The target is a bacterial phosphoribosylglycinamide formyltransferase.

Target sequence: MVSGTGSNLRALLEAHDDPAYGARVVGVVSDRPGIRALEIAREAGIPTAVVALRDFEDRAAWDRATAEAVGVFAPDLVVLAGFMKLFGPDFLARWGGRIVNTHPALLPSFPGAHGVRDALAYGVKVSGCTVIVVDEGVDSGPIVAQVAVPVEADDDEESLHERIKLVERALLVDVVGRIAREGMTVDGRQVRLG

Starting nanobody, numbered sequentially like the target: QVQLVESGGGLVQAGGSLRLSCAASGSTFGIKTMGWYRQAPGKQRDFLAVINSELRAIYADSVKGRFTISRDNAKNTAYLQMNSLKVEDTAVYYCAARVGRLGGPDYWGQGTQVTVSS

Co-folded model of the target and the binder:
Amino acid sequence: MVSGTGSNLRALLEAHDDPAYGARVVGVVSDRPGIRALEIAREAGIPTAVVALRDFEDRAAWDRATAEAVGVFAPDLVVLAGFMKLFGPDFLARWGGRIVNTHPALLPSFPGAHGVRDALAYGVKVSGCTVIVVDEGVDSGPIVAQVAVPVEADDDEESLHERIKLVERALLVDVVGRIAREGMTVDGRQVRLG
Amino acid sequence: QVQLVESGGGLVQAGGSLRLSCAASGSTFGIKTMGWYRQAPGKQRDFLAVINSELRAIYADSVKGRFTISRDNAKNTAYLQMNSLKVEDTAVYYCAARVGRLGGPDYWGQGTQVTVSS
């Protein structure tokens, strides 16, 4: 699922061309029309759907329609690749436990929309990227994987975020491939790959 | 293990209609989705429509309102009704089916030519 430039989607598409990777992108769902990620999907021959919030009477109707649109592709795993909206109860009832996302901080620290800015403001010397299984909360789901990223003395929000994005793409590709080949088990807060 | 055979292609005048069929045979029990794609000479293959076993469908923007995908689960057959055809719709039309889990191959038909004349 995508909301923007599609750098994570591109990384997944590059990986899925190798049969040994174990996963394949079967569909791309966007909450916005006319984004670069949709162009990337089309260029790769991947089916797409747009489920824009403004086309629905309320958020509950959007949430149901989004869950249904994902269902058309019959996926085994839902990957949030720069997707920016929170899911409601209908989407989570359908896809809960099978949704993974990345966050540009070392969770549980600095959840929410400003994880990079908040880490810098706090003065941490090590930040990173976290992959989670999505639940009802904001960045509160059980952790699948983490990678540390050093904070440099002259970092600003942009420079730190770009360093994190490099690691984020690699981590997401690795986690998705491992889930596909080895499976994933979630027991409370504990996640095992394999 | 799944074979897909397209039929119903041909020559049609602009503004006309065609109905394509895709019959699946072999081990068809596990077919999750069936879809239609097309490829014009010198172009990449374009997604057109996909339908799941619950008969829910998604369309590419370029064909919404003109094309309709349907599926007969009892016959393991997908259809593409193409209305208001344009010269730009001229291409080889391919059927695809997804059977496997993550990392499984799609099965593809041989393709059927559709030519729209002005």

All structures and binding outcomes here were predicted by computation, not measured.

The first variant was N52F, in the binder's CDR2. The original asparagine hydrogen-bonded to the backbone of target G71 and lay against V72. The predicted consequence was far worse binding, and the starting sequence remained the working design. No reliable binding pose emerged. Phenylalanine cannot donate that hydrogen bond, and its ring may have been too large for the space.

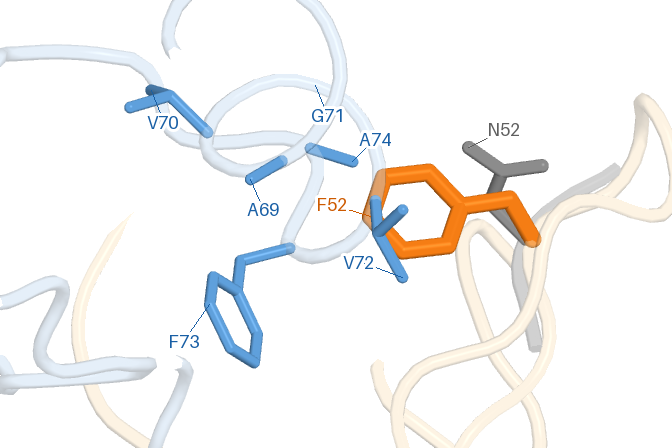
N52F on the earlier design's pose near target G71 and V72, with the old side chain gray, the new one orange and target residues blue. Here and below, any dashes link polar atoms that lie close in one sampled model; the description keeps to bonds found in a majority of the models.

G104N gave a side chain to a CDR3 glycine that only grazed target R24. Against the working design, it won on predicted binding, and it was carried forward. The asparagine also just grazed R24, so the contacts do not explain the gain. Replacing a flexible glycine may have steadied the loop.

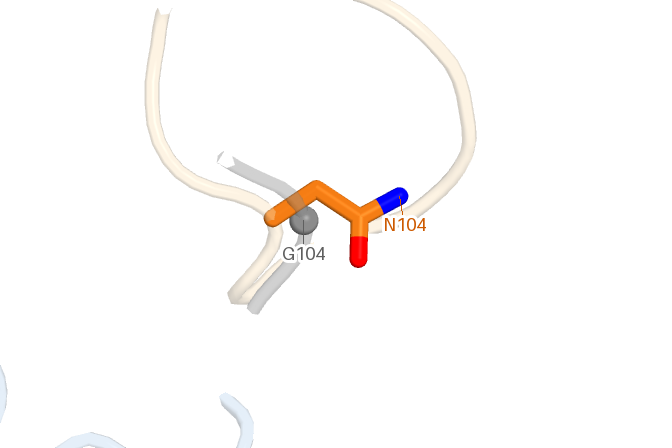
G104N, with no target residue close enough to draw.

Next came T33S/R56F. In CDR1, T33 rested on target F73, and in CDR2, R56 formed a salt bridge with target E68. After these substitutions, the binder was predicted to bind far more loosely, and both were dropped. The variant had no dependable pose. It gave up a methyl group and a positive charge together, so neither loss could be blamed alone.

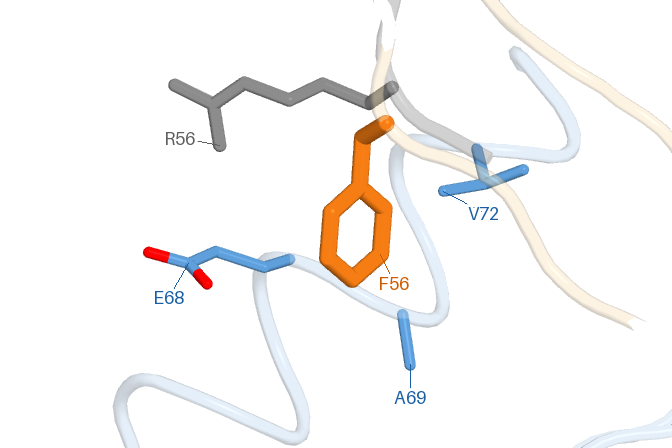
R56F beside target E68, A69 and V72.

R56F/I58F put two aromatic rings into CDR2. Besides the arginine that paired with target E68, it replaced an isoleucine nestled among target A49, A69, V72 and F73. Predicted binding worsened greatly, with no credible pose, and the pair was discarded. That hydrophobic patch may suit a compact side chain better than a ring, though R56F could equally have been responsible.

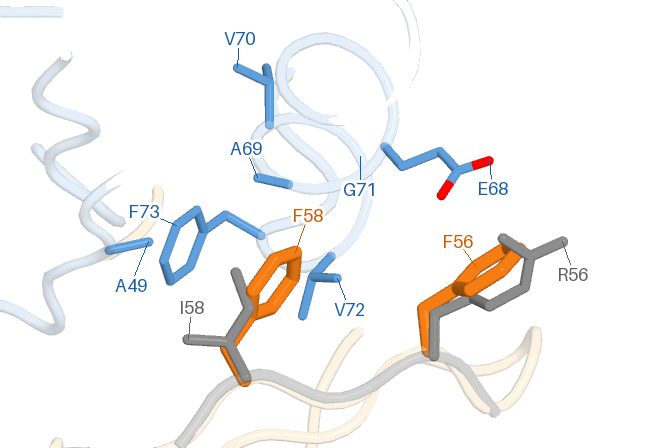
R56F/I58F on the earlier design's pose, near target A49, E68, A69, V72 and F73.

R56S/L102F combined a change at the E68 salt bridge with one in CDR3, where L102 touched target D76 and A180 and hydrogen-bonded to D76 through its backbone. The pair beat the working design on computed binding, and both substitutions joined G104N. S56 merely brushed target V72, while F102 kept the leucine's contacts and also reached target A23 and L77. The ring's broader nonpolar contact is a plausible explanation, although neither substitution was tested alone. The salt bridge was evidently dispensable in this combination.

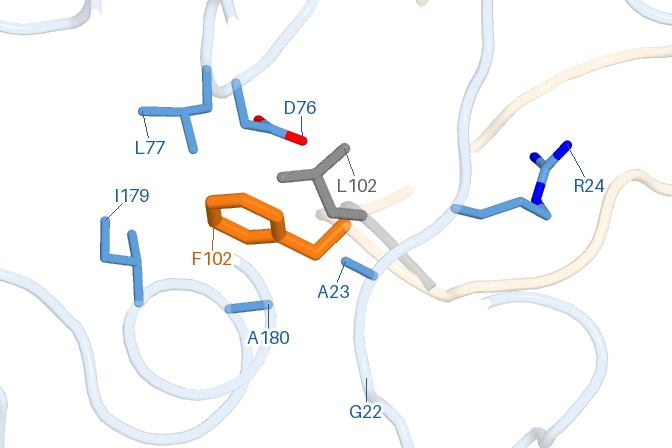
L102F among target A23, D76, L77 and A180.

N52I/F102M replaced the asparagine bonded to target G71 and the ring lying on target A23, D76, L77 and A180. With these changes, the binder was expected to bind far more weakly, and neither was kept. No trustworthy pose was found. Isoleucine, like phenylalanine, lacks a side-chain donor for G71, which could account for the result and leaves the methionine's effect unknown.

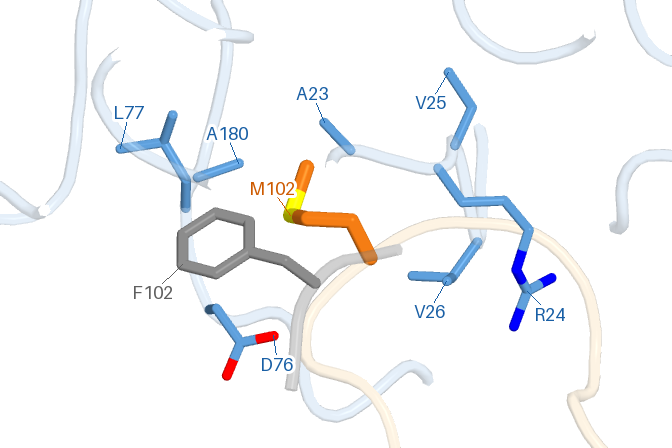
F102M on the earlier design's pose, near target A23, D76, L77 and A180.

N52I/A57I paired the same change at the G71 hydrogen bond with a larger side chain at CDR2's A57, which scarcely met target V72. Binding was predicted to fall sharply, again without a reliable pose, and the working design stood. The common thread with N52F and N52I/F102M was the loss of N52, though A57I may have contributed.

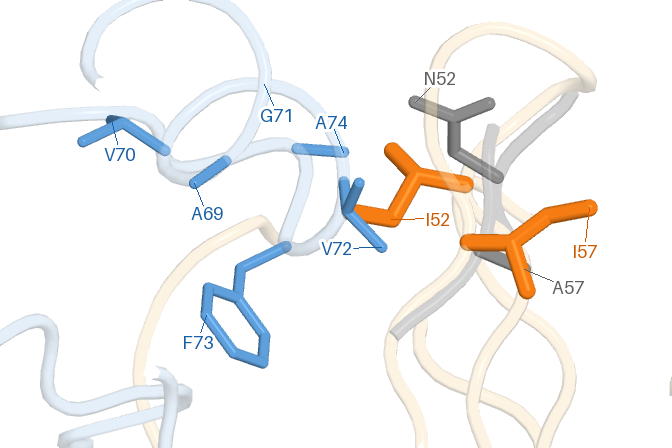
N52I/A57I on the earlier design's pose, alongside target A69 through A74.

K32R exchanged one positive residue for another in CDR1, where the lysine leaned on target A74 and formed a salt bridge with D76. Against the working design, it roughly tied on modelled binding and was not adopted. Arginine kept the salt bridge and hydrogen-bonded to the backbone of A74. The charge, which both residues supply, seemed to matter more than the extra bond.

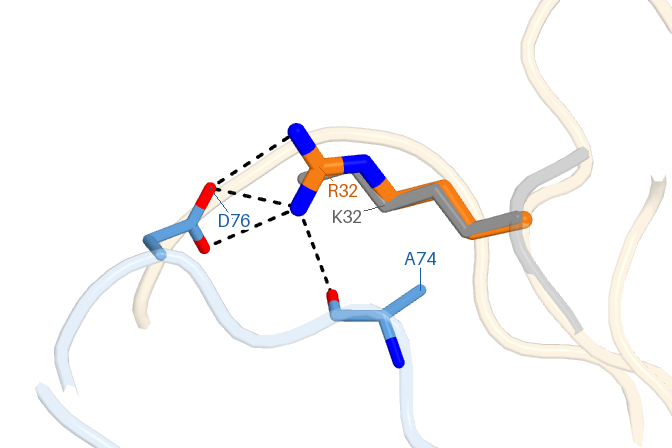
K32R next to target A74 and D76.

F102R/G103F changed neighbors in CDR3. F102 covered the patch around target A23, L77 and A180, and G103 made a backbone-to-backbone hydrogen bond with target G22. Afterward, the binder was predicted to bind more loosely, so both were left behind. R102 touched A180 and bonded to its backbone but lost A23, D76 and L77. F103 lay against target P19 and G22 without the glycine's hydrogen bond. The new contacts apparently did not repay those losses.

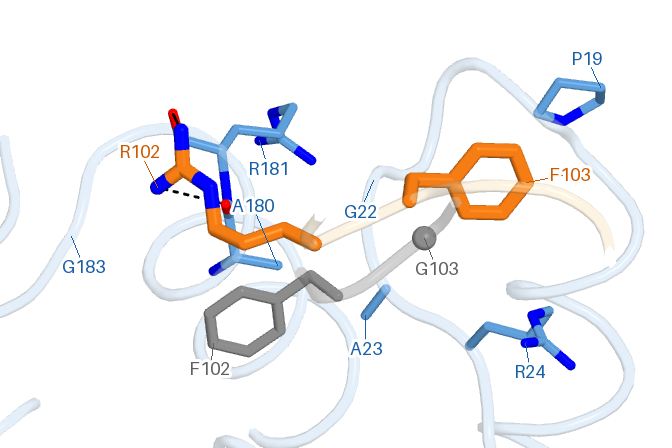
F102R/G103F near target P19, G22, A23 and A180.

F102D changed only the ring on that patch, substituting a short, acidic side chain. Predicted binding worsened, and phenylalanine stayed. The aspartate made only faint contact with target G22 and D76, and new contacts between framework Q44 and target E43 did not compensate. A negative charge probably sits poorly on a largely nonpolar surface beside the target's own D76.

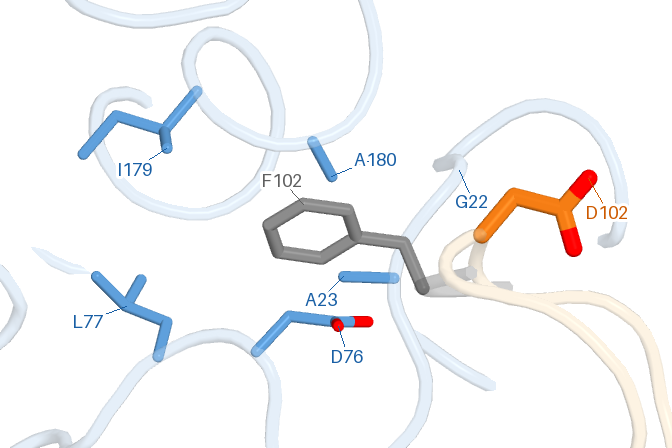
F102D near target G22, A23, D76, L77 and A180.

T33S/S56N altered the threonine resting on target F73 and the serine that brushed V72. Compared with the working design, it lost heavily on predicted binding and was set aside. S33 no longer packed against F73, and N56 only skimmed target E68 and V72. Binder Q44 gained a hydrogen bond to target E43, and binder R98 a salt bridge to target D76. Both variants containing T33S fared badly, suggesting that threonine's methyl group mattered, but each also changed position 56.

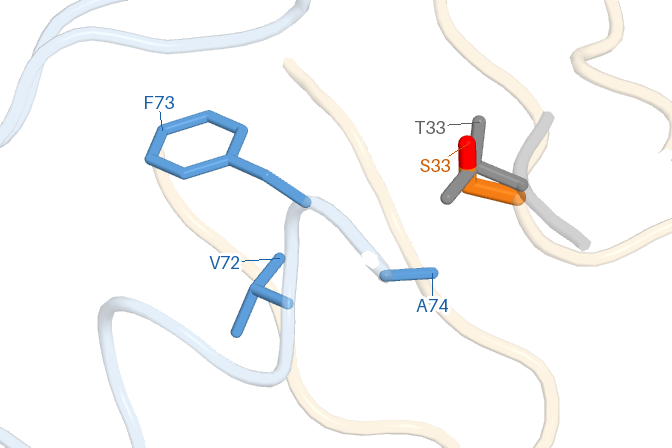
T33S beside target V72, F73 and A74.

D106I placed a hydrophobic residue in CDR3 where an aspartate formed a salt bridge with target R24. After this substitution, the binder was predicted to bind tighter, and the isoleucine became part of the working design. I106 packed against R24, binder N104 hydrogen-bonded to it, and binder F102 gained a backbone-to-backbone bond with it as well as contact with target I179. Binder K32 lost its packing on target A74. An exposed salt bridge can be worth little in water, and removing this one may have let the loop settle more snugly around the arginine.

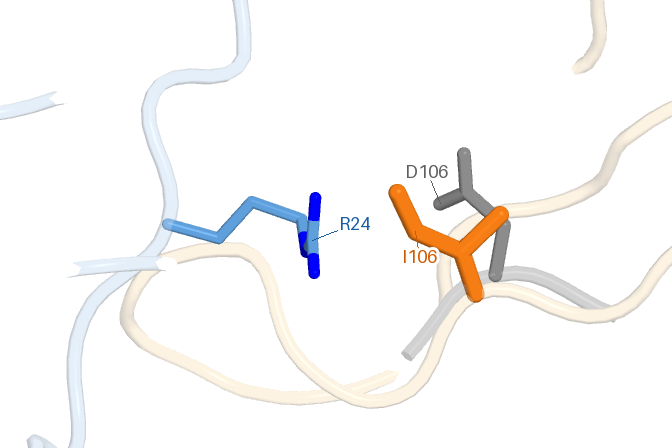
D106I beside target R24.

K32R was then tried in this new background, where the lysine's remaining contact was its salt bridge to target D76. Predicted binding held about level, and lysine was retained. Arginine preserved the bridge, while binder N104 lost its hydrogen bond to target R24. Once more, either positive residue seemed adequate.

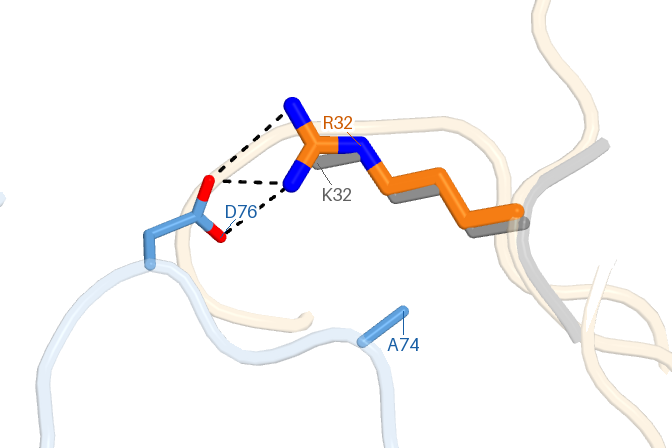
K32R near target A74 and D76, in the design carrying D106I.

N52Q lengthened the side chain touching target G71 and V72 by one methylene while keeping its amide. Against the working design, it lost on computed binding by a wide margin and was rejected. There was no convincing pose. Since even glutamine could not stand in, the position probably needs asparagine's exact reach as well as its hydrogen-bonding ability.

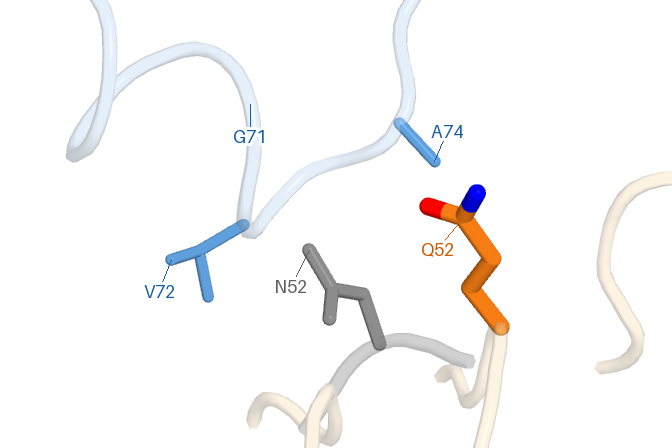
N52Q near target G71, V72 and A74.

R98Y replaced a CDR3 arginine that lay on target V26 and hydrogen-bonded to the backbone of F73 and A74. With tyrosine there, the binder was expected to bind much more loosely, so arginine remained. Y98 still touched V26 and bonded to target D76, but the bonds to F73 and A74 disappeared. Binder F102 lost its backbone bonds to target R24 and D76, and binder I58 lost target A69, although K32 and G103 recovered earlier contacts. Arginine's several donors suit backbone carbonyls and may have held the surrounding interface in register.

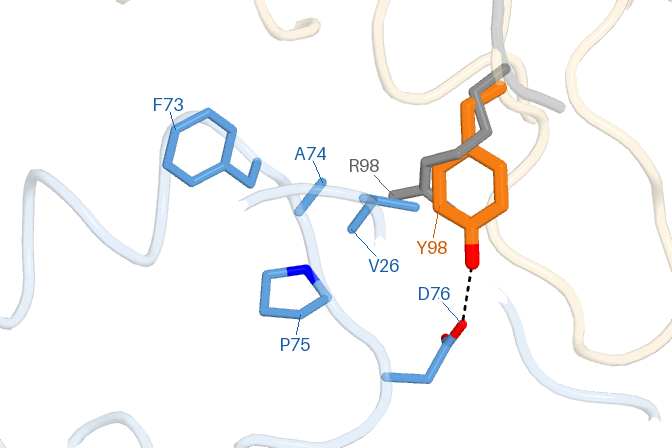
R98Y among target V26, F73, A74 and D76.

F29S removed a CDR1 ring that had no consistent contact with the target. Binding was predicted to stay about the same, and the substitution was not taken up. Serine made no steady contact either, as expected for a position outside the interface.

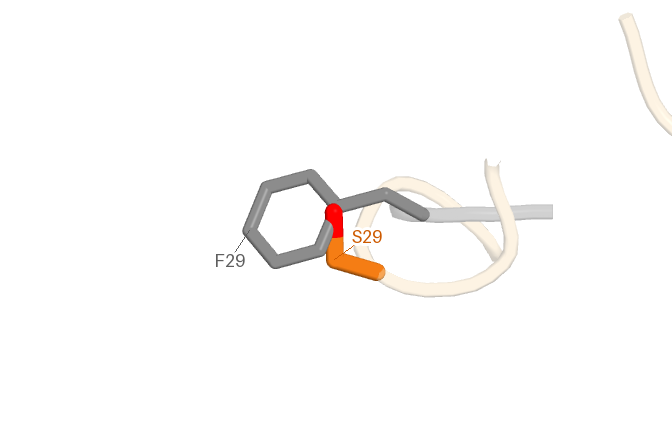
F29S, with no target residue within drawing range.

G103I introduced a branched side chain at a glycine that by now lightly touched target R24, V26 and D76. It fell far behind the working design on modelled binding, and glycine was kept. I103 only grazed target G22 and A180. Binder F102 lost target I179 and its backbone bond to R24, and binder N104 lost its bond to R24. Gains by binder K32 on target A74 and R98 on D76 did not make up for this. The loop probably needs glycine's small size or backbone freedom here.

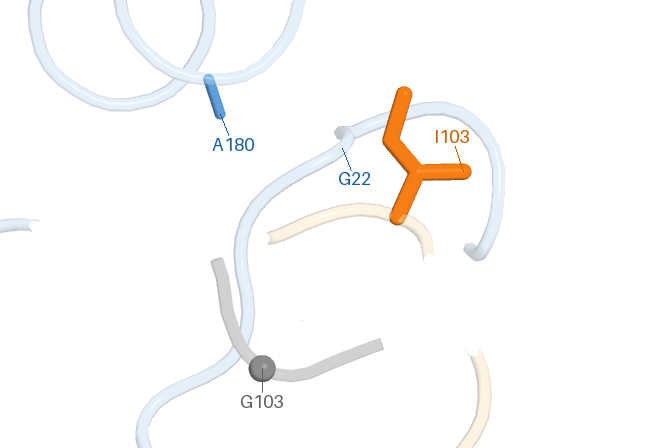
G103I near target G22 and A180, with the old binder laid onto the new pose.

A57V modestly enlarged the alanine at the edge of target V72. After the change, the binder was predicted to bind about as before, and the working design was unchanged. Valine made equally slight contact, suggesting that the added bulk found little to pack against.

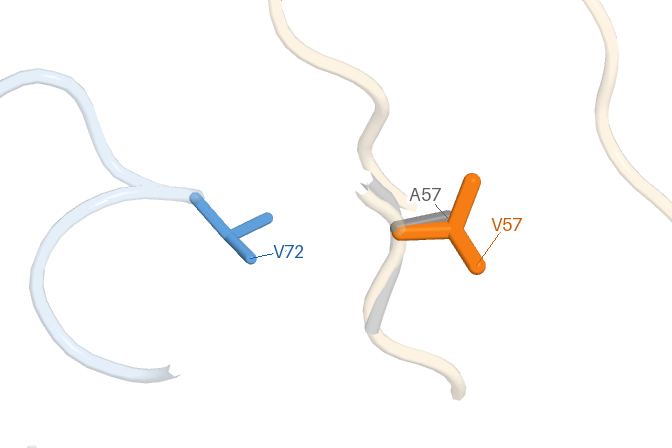
A57V beside target V72.

The best design overall carried R56S, L102F, G104N and D106I. It had a confidently modelled interface and was predicted to bind far better than the starting nanobody.

Final sequence: QVQLVESGGGLVQAGGSLRLSCAASGSTFGIKTMGWYRQAPGKQRDFLAVINSELSAIYADSVKGRFTISRDNAKNTAYLQMNSLKVEDTAVYYCAARVGRFGNPIYWGQGTQVTVSS

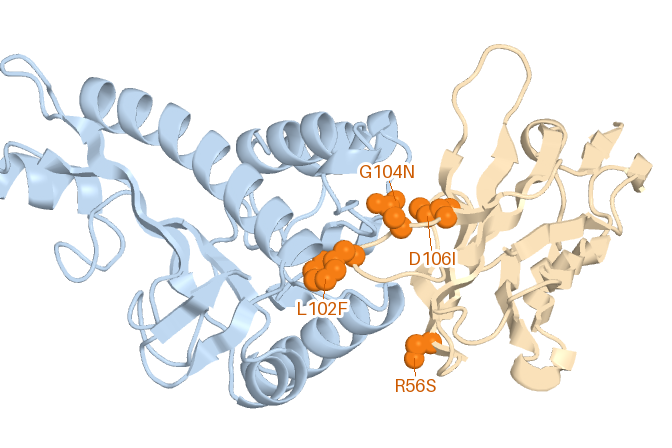
The final complex, with the target pale blue, the binder pale orange and side chains that differ from the start as orange spheres.

Around the target's helical stretch from A69 to F73, the predictions favor a close, compact fit. Binder N52 bonds to the G71 backbone, and every variant replacing it lost a reliable pose. Binder T33, V50 and I58 pack on F73, with framework F47 on target P47. The evidence for keeping T33 and I58 comes only from paired substitutions, and V50 and F47 were not varied. Binder R98 is favored for its bonds to the backbone of target F73 and A74.

In the rest of CDR3, the predictions favor phenylalanine at 102 against target A23, I179 and A180, glycine at 103, and asparagine at 104 with isoleucine at 106 to engage target R24. Lysine or arginine at binder 32 can pair with target D76. The final model also has salt bridges from binder R101 to D76 and from binder E54 to target R94, both untested. Binder positions 29 and 57 tolerated F29S and A57V.

The predictions argue against replacing N52 or R98, putting charge at 102, adding bulk at 103, and probably against phenylalanine at 56. They also caution against protecting every salt bridge, since the best design gave up the original ones to target E68 and R24.